# Editing a nanobody against an archaeal cupin

The target, a cupin domain-containing protein from Archaea: MSHPKFIEKPWGHEEVLYETSDFIVLRMFIKRGEETSLHKHLNRDEYFIIVRGKGLLFLGKRKTPIKRGKMIHIRKGQEHLWIADEDLEIIEVTTPPLNDLVRIEDKYGRVKKSETNE

The starting binder, a 120-residue nanobody: EVQLVESGGGLVQAGGSLRLSCAASGFTVSKHLMTWYRQAPGKEREWVAAITVKGTLLYADSVKGRFTISRDNSKNTVYLQMNSLKPEDTAVYYCNVQRRGRSYDGKEYWGQGTQVTVSS

In silico complex, binder last:
Amino acid sequence: MSHPKFIEKPWGHEEVLYETSDFIVLRMFIKRGEETSLHKHLNRDEYFIIVRGKGLLFLGKRKTPIKRGKMIHIRKGQEHLWIADEDLEIIEVTTPPLNDLVRIEDKYGRVKKSETNE
Amino acid sequence: EVQLVESGGGLVQAGGSLRLSCAASGFTVSKHLMTWYRQAPGKEREWVAAITVKGTLLYADSVKGRFTISRDNSKNTVYLQMNSLKPEDTAVYYCNVQRRGRSYDGKEYWGQGTQVTVSS
């Protein structure tokens, strides 16, 4: 299965660096001040190496500072969200296919007083 | 000057509810990661709930389904609604901001805390 080389996101992009039928290597770039959605993957584990930058990872029960050299394993089914305090460059190794993402955000994305007229 | 003032703590019976407030000054709450922490006697301070700049709500497993974080931008205030309280929720609750700016410097600011005591 072949995936697009560049995958644009509202927070940055992903680039497919290498792809076989067994595994995929991606470069994630998250722009400073951005965050990913809160999400999980149904069928694949992900392994990450932080190449550049600083930020924060919410992963299941943990709120973890991240910086260059950190290695992270996210198991399938684990909810997670990345926050970039600096431009983040991350190498990801995972398995195909990439289309198993489940977005877990509160269906409103946040709780606001304006939504309740407060 | 950055200030955070927690209020709303008190003594409550198990199963009861409390709403904590964190009134902020010196910065705009919607532009920063806002986190509630708690610290029980003899324990390390632990995160409880957070609301991100984009409005994503995050909870520690121990409070999911019972606690709700929210913010009111017109009052520059973050709230923690705590329902179905248990004795193990007894702690000093702290509001925290990690400021984001032109350069990341990692600075965090804390309030003085508000005591929550849950009796059996």
């Amino acid at each position: 299965m072949s995936h697009p080389k560049f995958i644009e996101k509202p927070w940055g992009h992903e680039e497919v660096l290498y792809e076989t039928s067994d595994f995929i290597v991606l470069r994630m770039f998250i722009k400073r001040g951005e965050e990913t959605s809160l999400h999980k993957h149904l069928n694949r584990d992900e392994y990450f190496i932080i190449v550049r930058g600083k930020g924060l990872l919410f992963l299941g029960k943990r709120k973890t500072p991240i910086k260059r050299g950190k290695m992270i394993h996210i198991r399938k089914g684990q909810e997670h969200l990345w926050i970039a305090d600096e431009d983040l460059e991350i190498i990801e190794v995972t398995t195909p296919p990439l289309n198993d993402l489940v977005r877990i955000e509160d269906k409103y994305g946040r709780v606001k007083k304006s939504e309740t007229n407060e | 000057e950055v200030q955070l003032v927690e209020s709303g703590g008190g003594l409550v019976q198990a199963g009861g509810s409390l709403r904590l407030s964190c009134a902020a000054s010196g910065f705009t709450v919607s532009k920063h990661l806002m986190t509630w922490y708690r610290q029980a006697p003899g324990k390390e301070r632990e995160w409880v709930a957070a609301i991100t700049v984009k409005g994503t709500l995050l909870y520690a497993d121990s409070v999911k389904g019972r606690f709700t974080i929210s913010r009111d931008n017109s009052k520059n205030t973050v709230y923690l609604q705590m329902n179905s309280l248990k004795p193990e929720d007894t702690a000093v609750y702290y509001c925290n901001v990690q400021r984001r700016g032109r350069s990341y410097d990692g600075k965090e600011y804390w309030g003085q805390g508000t005591q929550v005591t849950v009796s059996s």

The site spans strands and loops of the target, mixing hydrophobic residues (Leu38, Phe58, Leu81, Ile83) with charged ones (Glu34, Glu35, Lys63, Asp85). The nanobody meets it with its three CDR loops and part of its framework. Numbering is sequential along each chain, not by an antibody scheme.

All structures and changes in binding here are computed, not measured. Each variant makes one edit to the running best, initially the starting binder, and is compared with it.

## 1. Thr35 to Tyr

What does Thr35 to Tyr do to the strength of the complex? It is predicted to weaken it greatly.

In CDR1, Thr35 hydrogen-bonds to the target's Lys63. With tyrosine, the binder finds no reliable placement. The hydroxyl survives, but at the end of a large ring that probably does not fit.

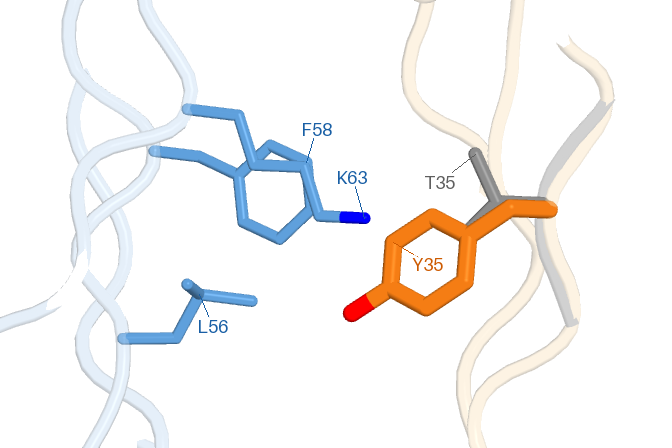
Thr35 to Tyr overlaid on the earlier pose, with the old side chain gray, the new one orange and target Leu56, Phe58 and Lys63 blue. Each close-up shows one of several predicted models, with close polar atoms joined by dashes; the discussion ignores those that don't recur across predictions.

## 2. Gln98 to His

Hypothetically, would Gln98 to His make this binder worse or better at binding? Much better, by prediction, and this variant becomes the running best.

Neither side chain holds a steady target contact from this CDR3 position. The binder shifts, its Tyr104 leaves target Asp85, and its Arg102 approaches the like-charged target Arg32. These changes do not explain the gain.

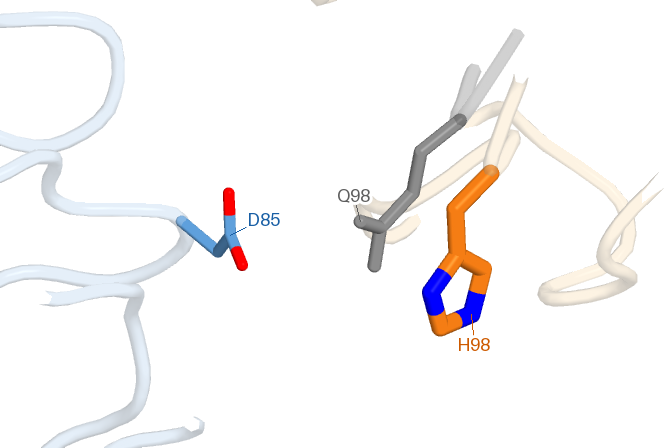
Gln98 to His, shown with target Asp85.

## 3. Thr56 to Asp

Would Thr56 to Asp count as affinity-maturing? No, predicted affinity erodes sharply.

Thr56 in CDR2 hydrogen-bonds to target Glu35 and rests against target Leu81. The aspartate variant has no dependable pose. A likely reason is that it replaces a hydrogen-bond donor with a negative charge beside a glutamate.

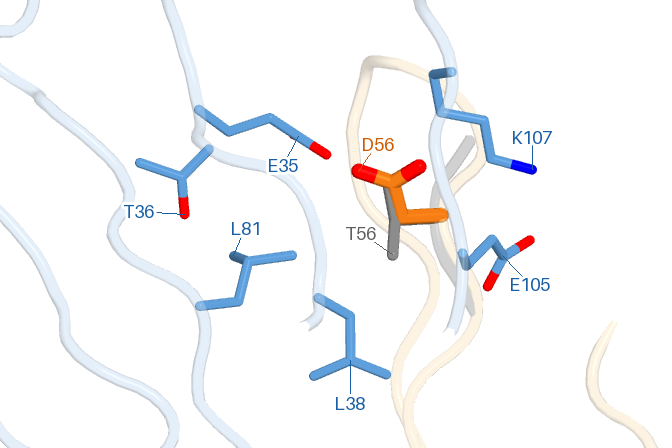
Thr56 to Asp overlaid on the earlier pose, near target Glu35, Leu38 and Leu81.

## 4. Gly55 to Leu

Would Gly55 to Leu disrupt binding? Yes, modelled binding suffers.

Neither residue makes a lasting target contact from this spot in CDR2. The pose moves, giving binder Asn96 a hydrogen bond to target Lys63 but bringing binder Asp61 near the like-charged target Glu79. Glycine may permit a loop shape that residues with side chains adopt less easily.

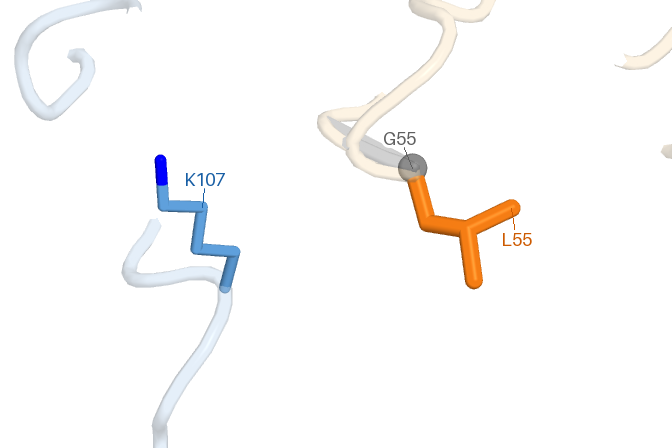
Gly55 to Leu, shown with target Lys107.

## 5. Gly55 to Glu

Could you tell me whether Gly55 to Glu tends to improve or spoil binding? It is predicted to spoil it badly.

Where glycine had no steady partner, glutamate grazes target Glu105, and the binder again shifts. Repulsion between the acids may add to the cost of losing glycine's flexibility.

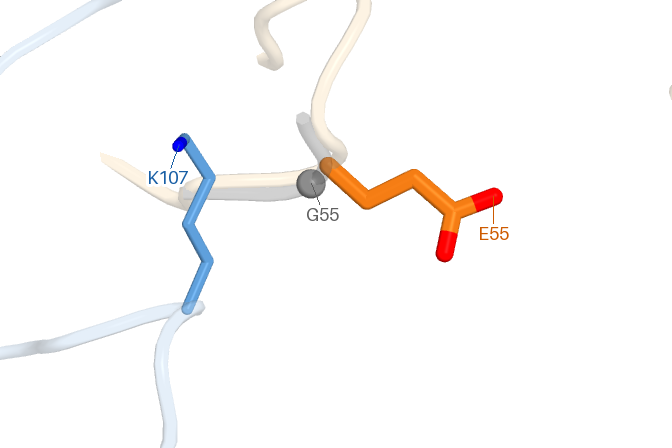
Gly55 to Glu, shown with target Lys107.

## 6. Lys54 to Arg

Does Lys54 to Arg reduce binding? Yes, the prediction is that it does.

Lys54 in CDR2 lies against target Glu34 and Glu35 and forms a salt bridge with Glu34. Arginine keeps the bridge and the Glu35 contact but no longer packs against Glu34, while binder Leu58 picks up target Leu81. Charge alone seems insufficient, and lysine's slimmer shape may fit better.

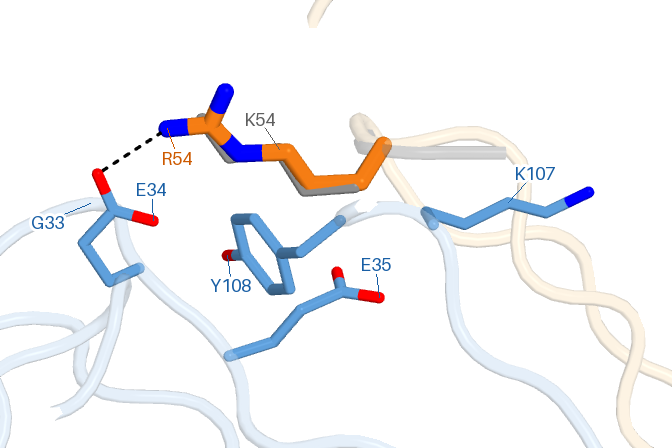
Lys54 to Arg, near target Glu34, Glu35 and Lys107.

## 7. Thr35 to Ser

What does Thr35 to Ser do to the strength of the complex? It lowers the computed strength.

Threonine's hydrogen bond to target Lys63 dwindles to a faint touch. Binder Trp47 also loses its bond to the backbone of target Lys61, and binder Arg100 comes off target Asp85. New contacts from binder Leu33, Lys54 and Asn96 apparently fail to compensate. Threonine's methyl group may hold the hydroxyl in place without tyrosine's bulk.

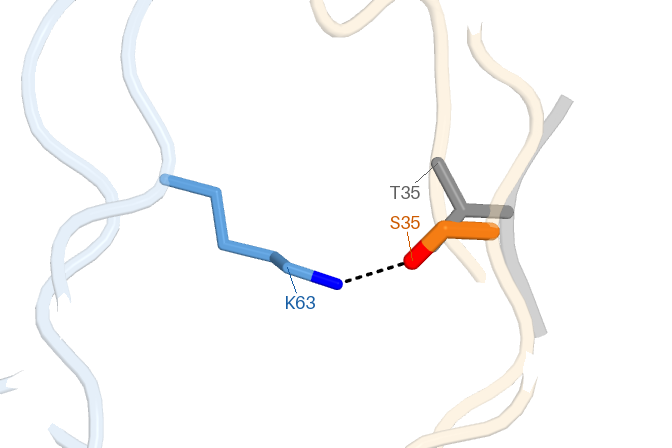
Thr35 to Ser, shown with target Lys63.

## 8. Lys54 to Leu

Would Lys54 to Leu make this binder worse or better at binding? Worse, according to the prediction.

Leucine still lies against target Glu34 and Glu35 and adds target Lys107, but it cannot form the salt bridge, and the pose shifts. Taken with the arginine variant, this suggests that both charge and shape matter here.

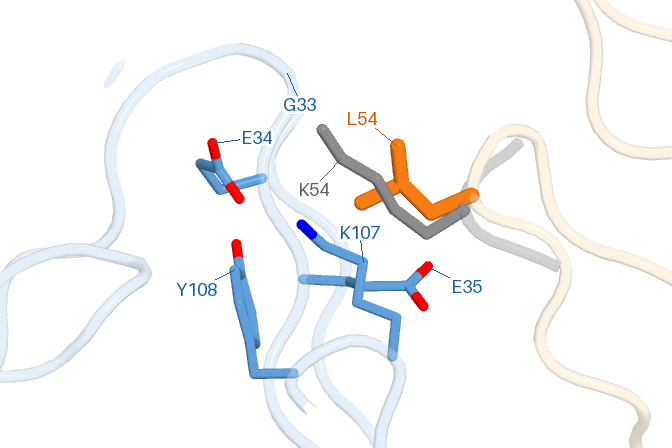
Lys54 to Leu, near target Glu34, Glu35 and Lys107.

## 9. Thr56 to Ile

Would Thr56 to Ile be considered affinity-maturing? No, computed affinity falls.

Isoleucine keeps target Leu81 and also reaches Ser37, Leu38 and Val111, but has no hydroxyl for Glu35. As the binder moves, its Leu33 gains target Ile83 and its Thr35 loses the bond to target Lys63. Wider packing seems a poor trade for these hydrogen bonds.

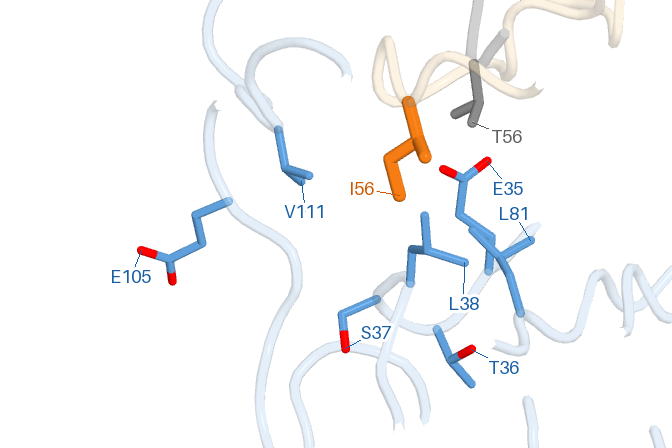
Thr56 to Ile, among target Glu35, Ser37, Leu38, Leu81 and Val111.

## 10. Arg99 to Tyr

Would Arg99 to Tyr disrupt binding? No, it enhances predicted binding, and joins His98 in the running best.

This CDR3 position has no steady target contact before or after, so the benefit is probably indirect. In the shifted pose, binder Leu33 meets target Ile83, binder Lys54 makes a backbone hydrogen bond with target Glu35, and binder Asn96 bonds to target Lys63. Binder Arg102 also leaves the like-charged target Arg32.

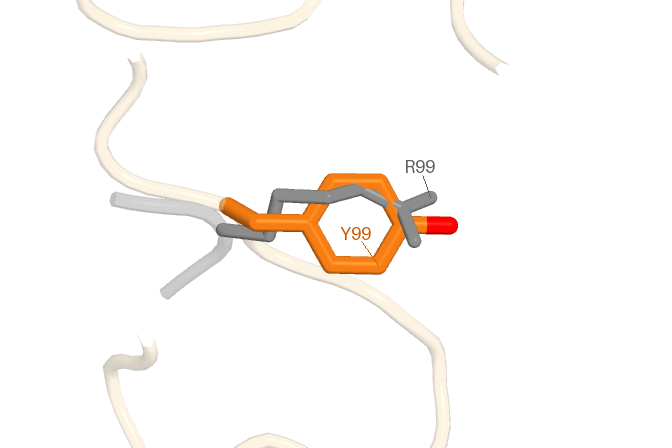
Arg99 to Tyr, with the old binder overlaid on the new pose and no target residue near enough to draw.

## 11. Leu33 to Phe

Can you say whether Leu33 to Phe improves or spoils binding? Modelled binding is spoiled severely.

Leu33 in CDR1 nestles against target Phe58 and Ile83, a natural hydrophobic match. Phenylalanine keeps both and adds target Leu56 and Lys63. The extra contacts do not account for the loss, though the rigid ring may crowd the patch.

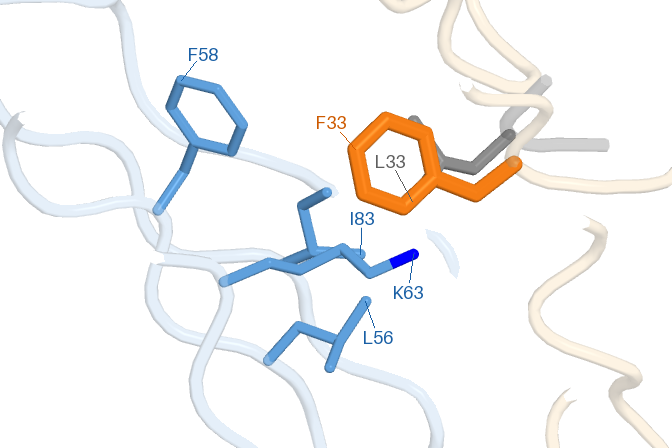
Leu33 to Phe, among target Leu56, Phe58, Lys63 and Ile83.

## 12. Leu33 to Tyr

Does Leu33 to Tyr reduce binding? Yes, a large reduction is predicted.

Leucine's fit against target Phe58 and Ile83 gives way to a complex with no trustworthy pose. Tyrosine plausibly shares phenylalanine's crowding problem while pushing a polar group into greasy surroundings.

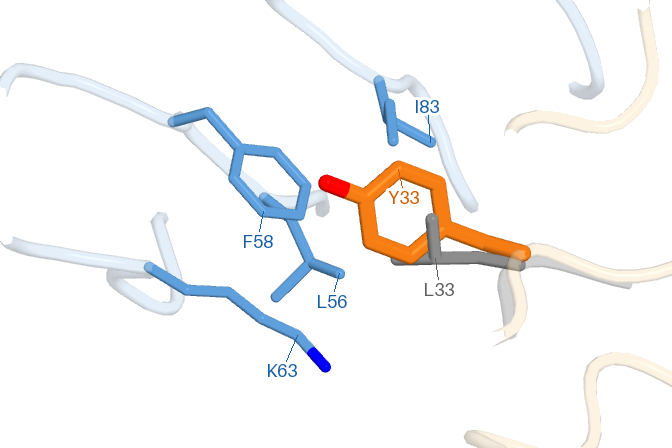
Leu33 to Tyr overlaid on the earlier pose, among target Leu56, Phe58, Lys63 and Ile83.

## 13. Arg100 to Leu

What does Arg100 to Leu do to the complex? It is expected to weaken it.

Arg100 in CDR3 only brushes target Gly33, Ala84 and Asp85, and leucine is just as loose against Ile83, Ala84 and Asp85. Binder Tyr104 loses its hold on target Arg32, which binder Arg102 again approaches. That rearrangement, or the loss of a positive charge near Asp85, could be responsible.

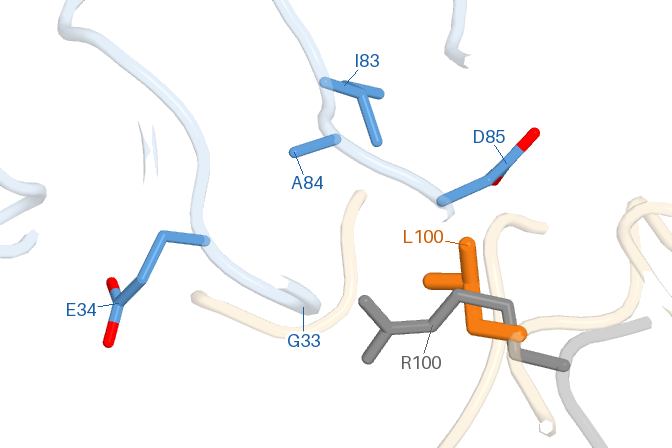
Arg100 to Leu, near target Gly33, Ile83, Ala84 and Asp85.

## 14. Leu57 to Pro

Hypothetically, would Leu57 to Pro make binding worse or better? Far worse, as modelled.

Leu57 in CDR2 leans on target Asp106 and Gly109. With proline, no convincing pose emerges. Proline restricts the backbone and lacks an amide hydrogen, so it may distort the stretch that also carries binder Thr56 and Leu58.

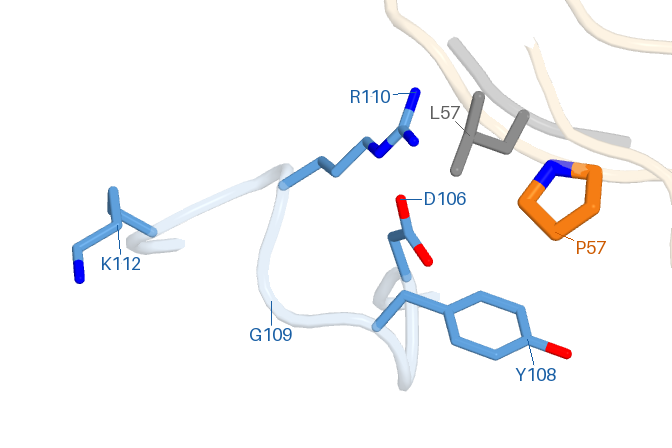
Leu57 to Pro, near target Asp106, Tyr108 and Gly109.

## 15. Thr52 to Tyr

Would Thr52 to Tyr mature affinity? No, predicted affinity drops steeply.

Thr52 in CDR2 sits against target Glu35 and hydrogen-bonds to it. The tyrosine variant cannot be placed with confidence. Its ring probably carries the hydroxyl too far out and needs more room than is available.

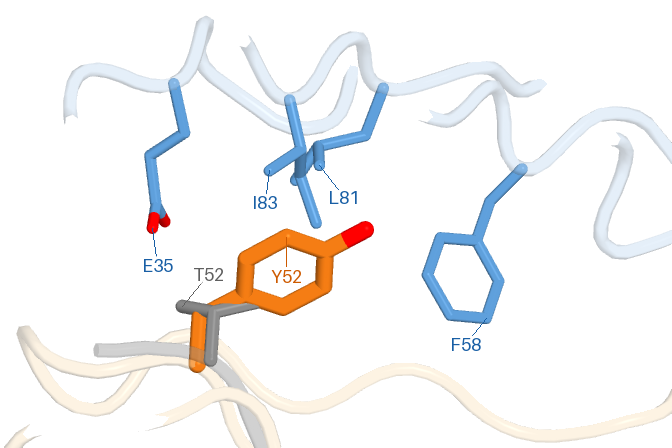
Thr52 to Tyr overlaid on the earlier pose, near target Glu35, Phe58, Leu81 and Ile83.

## 16. Leu33 to Asn

Would Leu33 to Asn disrupt binding? Yes, the computed disruption is large.

Asparagine gives up leucine's packing with target Phe58 and Ile83 and merely skims target Leu56, Ile83 and Asp85. Binder Lys54 loses its backbone bond with target Glu35, and binder His98 loses a contact it now has with target Asp85. With both aromatics also faring poorly, this position seems to need leucine's size as well as its hydrophobicity.

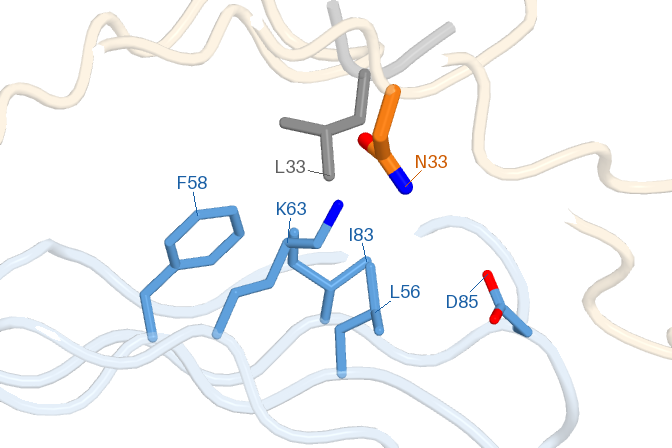
Leu33 to Asn, among target Leu56, Phe58, Ile83 and Asp85.

## 17. Thr56 to Glu

Could you tell me whether Thr56 to Glu tends to improve or spoil binding? It spoils predicted binding by a wide margin.

Glutamate touches target Ser37 and Leu81 in a shifted pose, but the hydrogen bond to Glu35 is gone. Every replacement tried here removes the hydroxyl, and the acids fare worse than isoleucine, consistent with added repulsion from Glu35.

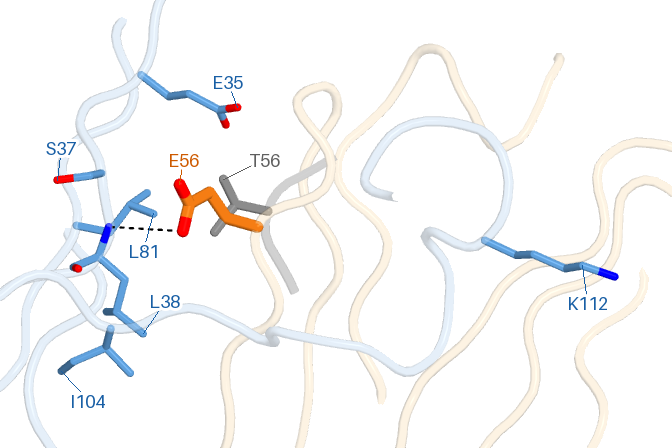
Thr56 to Glu, near target Glu35, Ser37, Leu38 and Leu81.

## What this target wants

The best design overall carries Gln98 to His and Arg99 to Tyr. It is predicted to bind far better than the start, with moderate confidence in the modelled interface.

Its sequence: EVQLVESGGGLVQAGGSLRLSCAASGFTVSKHLMTWYRQAPGKEREWVAAITVKGTLLYADSVKGRFTISRDNSKNTVYLQMNSLKPEDTAVYYCNVHYRGRSYDGKEYWGQGTQVTVSS

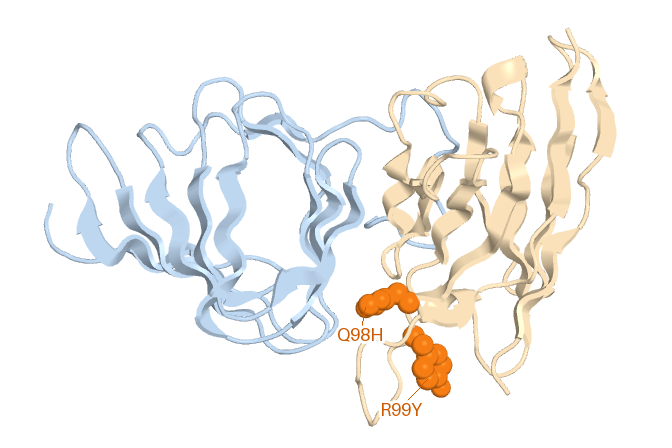
The final complex, with the target pale blue, the binder pale orange and the changed side chains as orange spheres.

The predictions favor a close hydrophobic fit over target Phe58, supplied by binder Leu33, Trp47, Ala50 and Leu58. Only position 33 was varied among these, and it prefers leucine to rings or a polar amide.

Around that patch, they favor precise polar partners. Target Glu35 takes hydrogen bonds from the small hydroxyls of binder Thr52 and Thr56, and target Glu34 pairs with binder Lys54. Target Lys63 is held by binder Thr35, Tyr37, Asn96 and Glu108. Within CDR2, Gly55 and Leu57 are best kept.

In CDR3, the predictions favor Arg100, Tyr99, which seems to act indirectly, and His98, which in the final model rests on target Leu56 and hydrogen-bonds to target Asp85.

They disfavor aromatic bulk at binder positions 33, 35 and 52, acids at 55 and 56, proline at 57, and trading a hydrogen bond or salt bridge for extra hydrophobic contact.